# A nanobody against a CENP-V/GFA domain protein

The binder covers a surface of strands and loops on a CENP-V/GFA domain-containing protein from Devosiaceae. Exposed leucines lie there alongside polar side chains and the target's N-terminal segment.

Target sequence: MPTLSLDETANCACGAVSLRIEGPVLSMLVCSCLDCRKATGTGHSAVILMSTDAVEISGDVKGHTRKAASGSEITRNFCPECGTPLFARTARAPLLALIPAGLFDNPDWFAPRQAIFSRTHLQWDTLNEALPQYDTYRDTGGF

Starting nanobody: QVQLVESGGGLVQPGRSLRLSCAASGYTIRLYDMAWYRQAPGKQRELVASIIVLVGPNYADSVKGRFTISRDNGKNTVYLQMNSLKPEDTAVYYCNVGYSDYWGQGTQVTVSS

Here is the predicted structure of the unmutated complex.
Amino acid sequence: MPTLSLDETANCACGAVSLRIEGPVLSMLVCSCLDCRKATGTGHSAVILMSTDAVEISGDVKGHTRKAASGSEITRNFCPECGTPLFARTARAPLLALIPAGLFDNPDWFAPRQAIFSRTHLQWDTLNEALPQYDTYRDTGGF
Amino acid sequence: QVQLVESGGGLVQPGRSLRLSCAASGYTIRLYDMAWYRQAPGKQRELVASIIVLVGPNYADSVKGRFTISRDNGKNTVYLQMNSLKPEDTAVYYCNVGYSDYWGQGTQVTVSS
Repeated sequence: MPTLSLDETANCACGAVSLRIEGPVLSMLVCSCLDCRKATGTGHSAVILMSTDAVEISGDVKGHTRKAASGSEITRNFCPECGTPLFARTARAPLLALIPAGLFDNPDWFAPRQAIFSRTHLQWDTLNEALPQYDTYRDTGGF
Repeated sequence: QVQLVESGGGLVQPGRSLRLSCAASGYTIRLYDMAWYRQAPGKQRELVASIIVLVGPNYADSVKGRFTISRDNGKNTVYLQMNSLKPEDTAVYYCNVGYSDYWGQGTQVTVSS
């Protein structure tokens, strides 16, 4: 197949929630927007995009919905026992799930082609120098 | 079964235009990130243009304003419109869908007087 397909399982830090992904990876993104910096507590998010049908959750999750700077609602789901972020959904693309690559123990398959929102990239947050940096059309700070 | 076929390359004079096509069969390309890369002899393959899911088109600085990436979902085809071609654009051009290690055969673009 001409596209990356994964069959991977991850657990939250305390083990109460398990996430399995099975299917094609539609996109890989590194985003330095302010919403992503606040959501991660660091300089950028690193996520894959998959169909929601490719994601199975075992255990209880809690969601928090906010209106992103783009005007779209984003719901970030996390383990209520340990706080581990698990996946997010955005109202502007309801069939997609955004999954942190760092949730998986060995995410060597994570190879984004570019970083977006270079305008809000922090000087101390060193990205892979081979990774092209772009200002994209989405200057609104999020998904 | 699943194939990517690049076409539209050729020999042109500086300042002319070419339109590259990447036809896919066996699956629907509109769901994935799409990219055009190029590789000149003795150089590493470099990203030229991409369409990123939820984000849209992006371009390398060296081609910004001259090249346009687009997609025709009805034909399951991605295009690269290349205007104001320069000798530095001479390379084999490849399209890539998603994030697999699979590449098409490429199409040669030569810009020479």

Residues are numbered sequentially along each chain, not by an antibody scheme. All structures and binding effects here are computed and would need confirming by experiment. Each mutant is compared with the baseline, the best design up to that point.

## Y27→D and Y32→D

Two CDR1 tyrosines become aspartates. Y27 has no lasting contact with the target, while Y32 lies against target T3, P24 and L26. The mutant is a far poorer predicted binder, and its placement is uncertain. A short, charged group probably suits the largely nonpolar patch under Y32 badly, though either edit could be responsible.

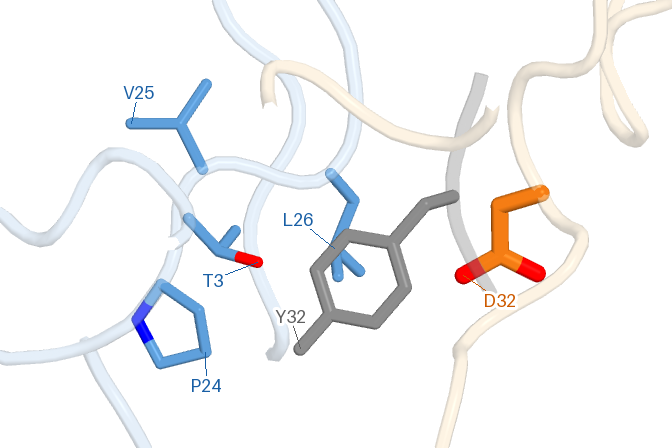
Y32→D beside target T3, P24, V25 and L26, with the old side chain gray, the new one orange and target residues blue. Throughout, dashed lines are the polar contacts of just the one model drawn; the discussion ignores those that don't recur across predictions.

## Y32→R and N96→Q

Arginine replaces the same Y32 ring, and CDR3 residue N96, which hydrogen-bonds to target R113, grows by one methylene. The predicted effect is negative. No reliable binding geometry emerges, so the edits cannot be told apart, but charge at position 32 may again be unwelcome.

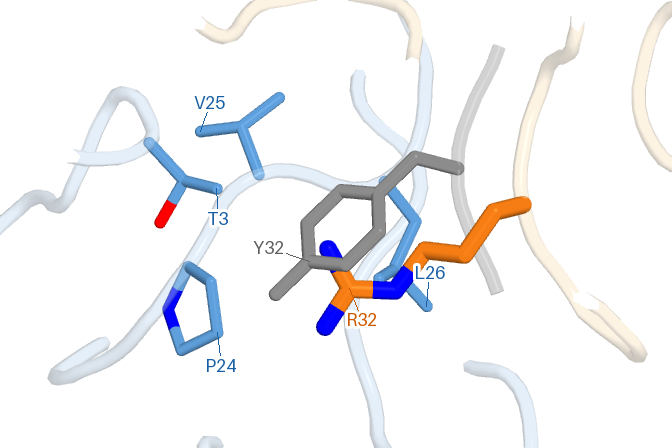
Y32→R beside target T3, P24, V25 and L26.

## G56→I

G56 in CDR2, which makes no consistent target contact, receives a branched side chain. This mutant comes out far behind in the prediction and cannot be placed with confidence. Glycine allows backbone angles that isoleucine resists, so the loop may need it to turn.

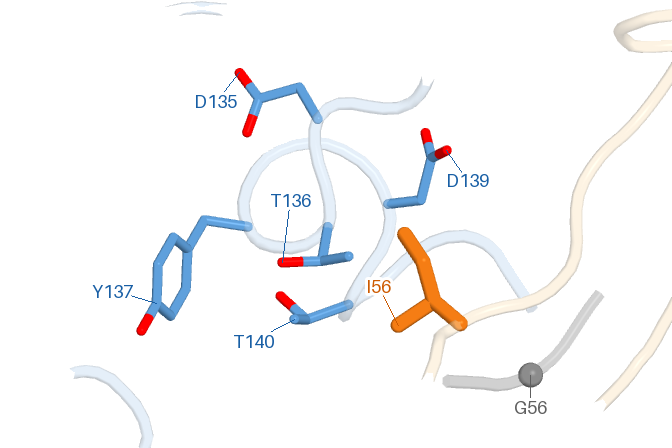
G56→I near target D135, T136 and Y137.

## N58→V

N58 in CDR2 rests against target Y134. With valine there, the nanobody is a better predicted binder, and the mutant becomes the baseline. V58 keeps the Y134 contact and adds target T136. A nonpolar side chain probably fits beside the ring at less cost than an amide, which must shed water.

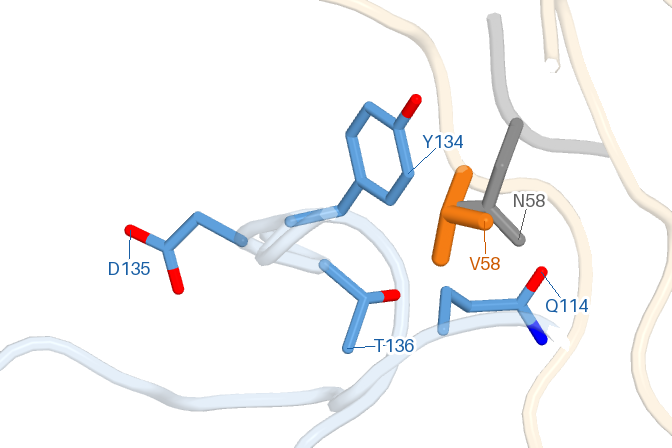
N58→V among target Q114, Y134, D135 and T136.

## P57→T and Y102→R

P57 in CDR2 has no regular partner on the target, and Y102 in CDR3 leans on target P2. The pair comes out ahead in the prediction, and both edits are kept. Neither new residue holds a steady contact, but binder V58 now reaches target Q114, and binder Y99 gains a backbone hydrogen bond to target T3. The benefit may be indirect, through loop adjustment.

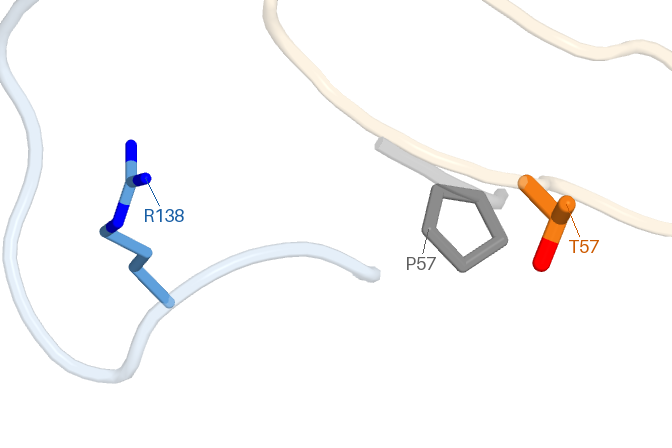
P57→T near target R138.

## S50→I and R102→I

S50 in CDR2 hydrogen-bonds to target Q114, whereas binder R102 has no firm contact. Making both isoleucine has a strongly negative predicted effect. I102 meets target P2, but I50 only grazes target R113 and Q114, and binder A35, Y37 and L47 lose their packing against R113. Exchanging a small hydroxyl for hydrocarbon bulk plausibly disturbs this polar site, although the edit is not tested alone.

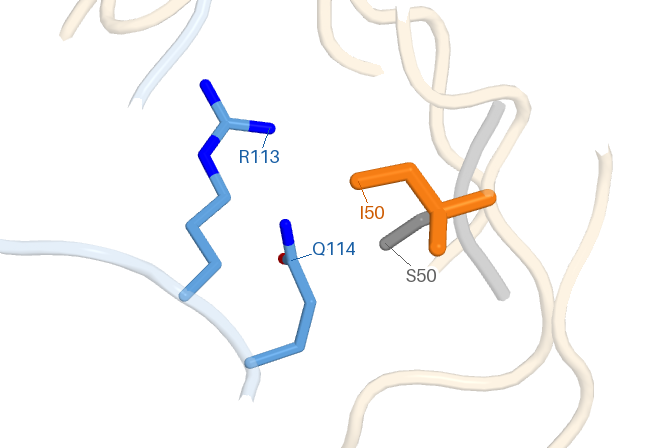
S50→I beside target R113 and Q114.

## Y32→W

The binder tyrosine covering target T3, P24 and L26 becomes a larger aromatic. The result is a much poorer predicted binder. Tryptophan touches the same three residues, so the contacts do not explain the loss. The site may prefer tyrosine's particular shape or its hydroxyl.

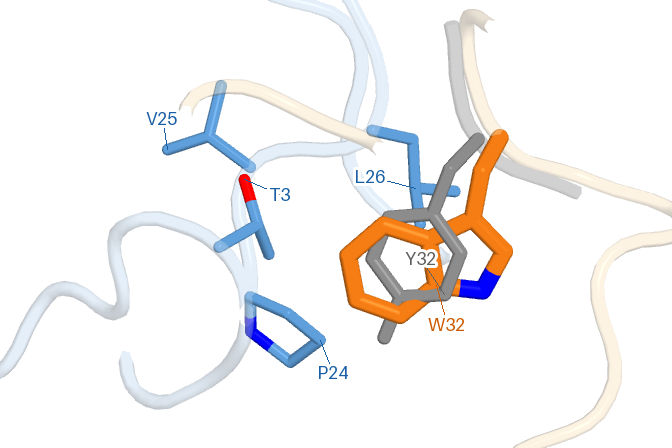
Y32→W beside target T3, P24, V25 and L26.

## V53→A and G98→A

V53 in CDR2 sits against target S27 and L49, and the backbone of G98 in CDR3 hydrogen-bonds to target R113. The double alanine mutant falls far behind in the prediction. A53 just brushes S27, while A98 meets target T3 and lacks the R113 bond. Binder Y99 also loses its bond to T3. Lost nonpolar cover and a displaced CDR3 backbone could both contribute.

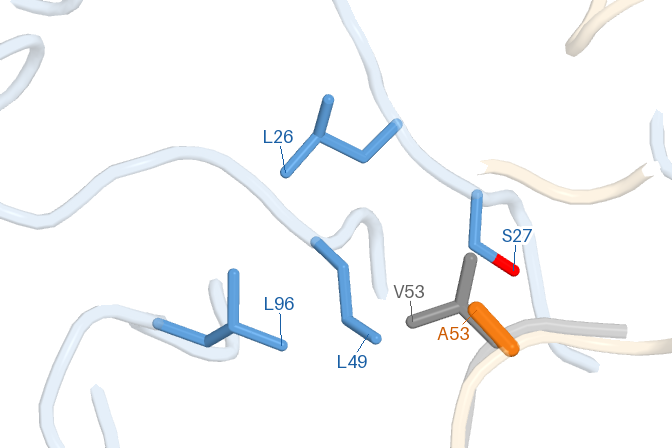
V53→A among target L26, S27, L49 and L96.

## N96→A

Alanine replaces binder N96, the hydrogen-bond partner of target R113. The predicted effect is positive, and the edit joins the baseline. A96 hardly reaches R113, but binder Y99 gains a backbone-to-backbone hydrogen bond with target L4. The amide's bond may not have repaid the cost of burying it, and its removal may let CDR3 settle better.

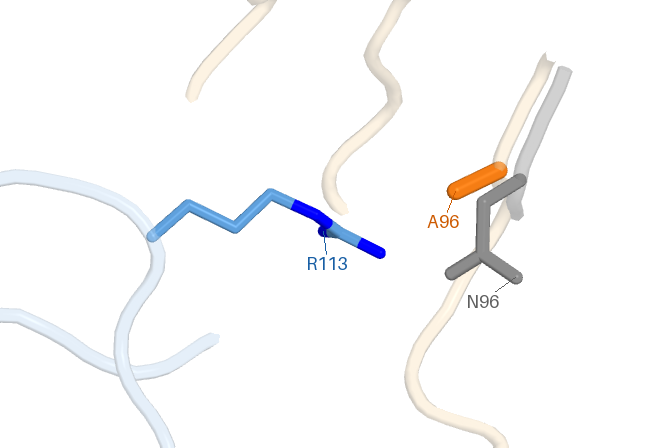
N96→A beside target R113.

## A96→F

Binder A96, in faint contact with target R113, now becomes phenylalanine. The prediction is essentially unchanged, and alanine stays. The ring only skims target M1 and R113. Since small and large nonpolar residues fare alike, the earlier gain probably owes more to removing the amide than to making room.

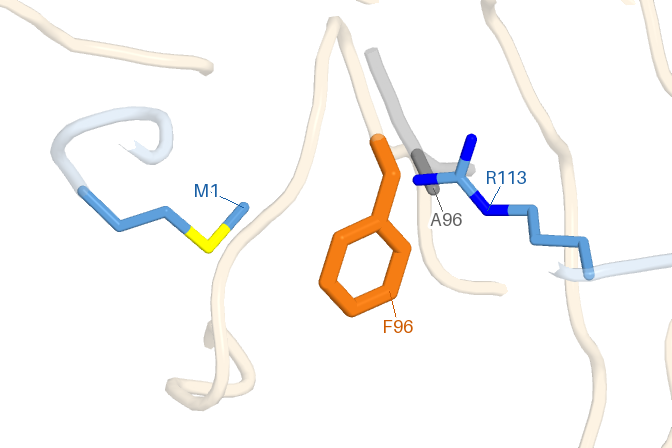
A96→F near target M1 and R113.

## L31→G and D101→N

L31 in CDR1 lightly touches target L26, and D101 in CDR3 has no stable target contact. Together the edits give a better predicted binder, and both are carried forward. G31 remains marginal to L26, N101 finds no partner, and binder L54 loses target A93. These contacts do not account for the gain, which could reflect loop freedom or the removed charge.

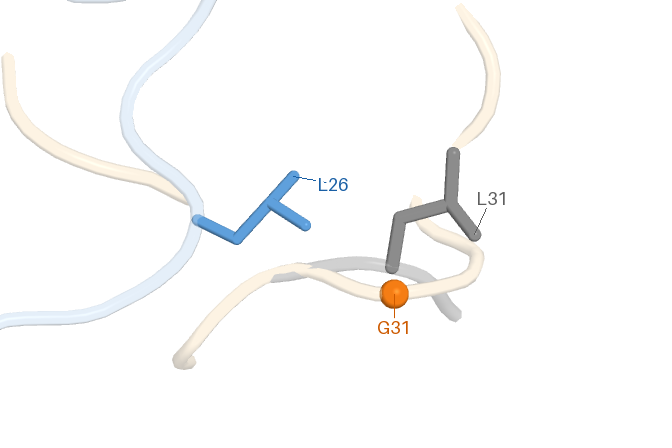
L31→G near target L26.

## G31→Y and V58→N

Binder G31, at the fringe of target L26, becomes tyrosine, while binder V58, against target Q114 and Y134, reverts to asparagine. The predicted effect is large and negative. Y31 contacts L26, and N58 hydrogen-bonds to target Q114 and T136. However, binder Y32 loses target P24, and binder D33 loses a hydrogen bond to the backbone of target M28. The result agrees with the earlier preference for valine, though Y31 may also shift CDR1.

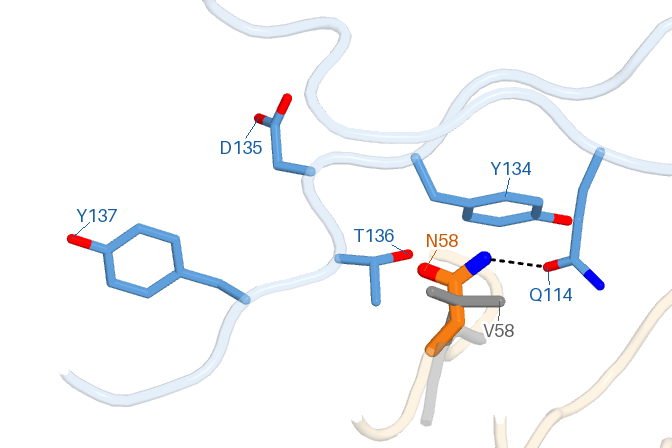
V58→N among target Q114, Y134 and T136.

## M34→Y and G98→R

M34 in CDR1 makes glancing contact with target R113, to which binder G98 bonds through its backbone. With both enlarged, the mutant comes out far behind in the prediction and has no dependable placement. R98 would bring positive charge near R113, and position 34 usually faces the nanobody core, where tyrosine may not fit.

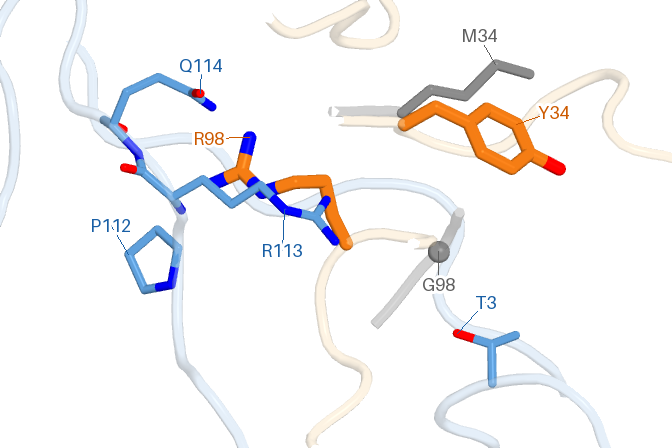
G98→R and M34→Y laid onto the baseline's pose, near target T3, P112, R113 and Q114.

## D33→W and R102→Q

D33 in CDR1 pairs its backbone with target L26 and hydrogen-bonds to target S27 and the M28 backbone. Binder R102 grazes target M1 and P2. This mutant is a far poorer predicted binder. Q102 rests on P2. W33 keeps the backbone pairing and meets target S27, R113 and Q114, but the other two bonds vanish, as does the bond from binder Y37 to R113. The indole probably disrupts a network that the carboxylate supports, though Q102 may share the blame.

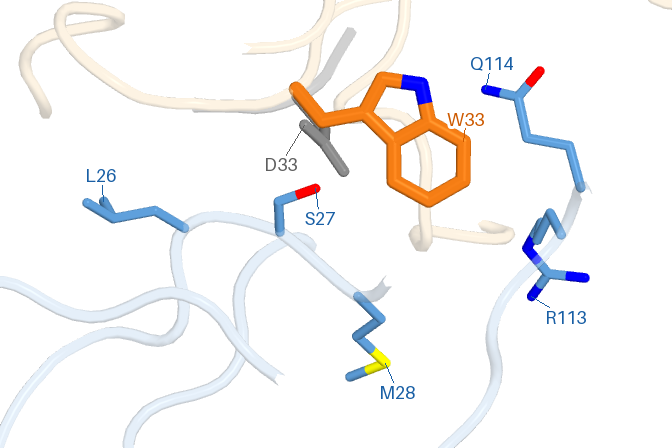
D33→W among target L26, S27, M28, R113 and Q114.

## V53→I and V55→I

Two CDR2 valines each gain a carbon. V53 contacts target S27 and L49, and V55 contacts target L29, I116 and Y137. The mutant comes out behind in the prediction. I53 adds target L26, while I55 trades L29 and Y137 for target T136 and F143. Binder A35 and Y37 lose packing against target R113, suggesting that the extra bulk nudges the nanobody out of its seat.

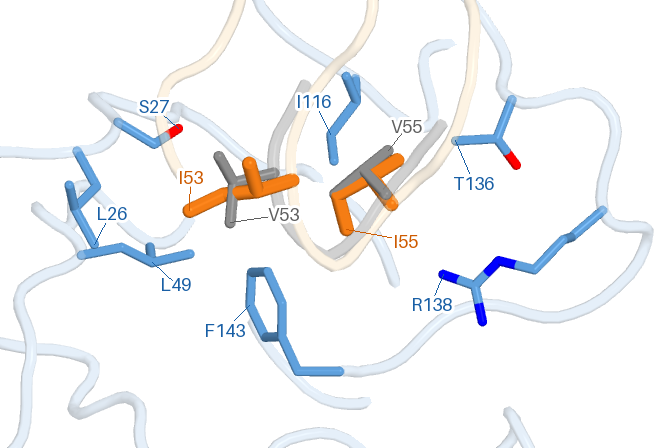
V55→I and V53→I near target L26, S27, L49, I116, T136 and F143.

## The resulting design

The best design carries L31→G, P57→T, N58→V, N96→A, D101→N and Y102→R. It is a far better predicted binder than the starting nanobody, and its interface is modelled with confidence.

Final sequence: QVQLVESGGGLVQPGRSLRLSCAASGYTIRGYDMAWYRQAPGKQRELVASIIVLVGTVYADSVKGRFTISRDNGKNTVYLQMNSLKPEDTAVYYCAVGYSNRWGQGTQVTVSS

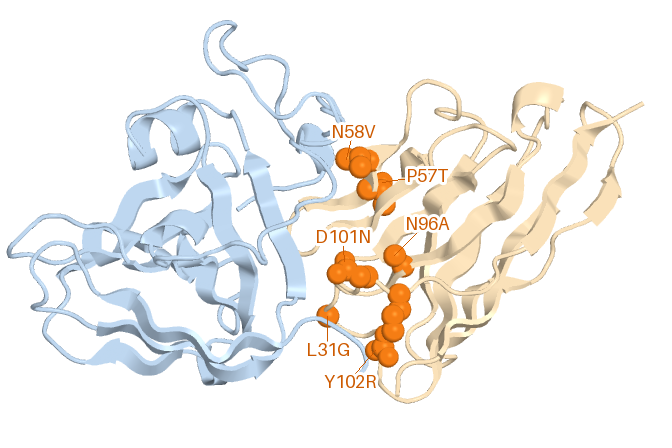
The final complex, with the target pale blue, the binder pale orange and side chains that differ from the start as orange spheres.

## What this target wants

The predictions favor a polar center with closely fitted nonpolar edges. At the center, binder D33 bonds to target L26, S27 and M28, binder S50 to target Q114, and binder Y37 and the G98 backbone to target R113. Binder Y99 lies across target S27, M28 and R113 and makes backbone bonds to target T3 and L4.

Around this center, the favored binder residues are tyrosine at 32, over target P24 and L26, and valines at 53, 55 and 58, against target L49, I116 and Y134 respectively. Binder position 96 does well with a nonpolar side chain, small or large.

The predictions argue against tryptophan at binder position 32 and isoleucine in place of G56. With less certainty, because these edits come in pairs, they also disfavor charge at 32, added bulk at 31, 33, 34, 50, 55 or 98, and resizing V53. New contacts alone are a poor guide, since several mutants that make them also loosen the nanobody's modelled hold on target R113.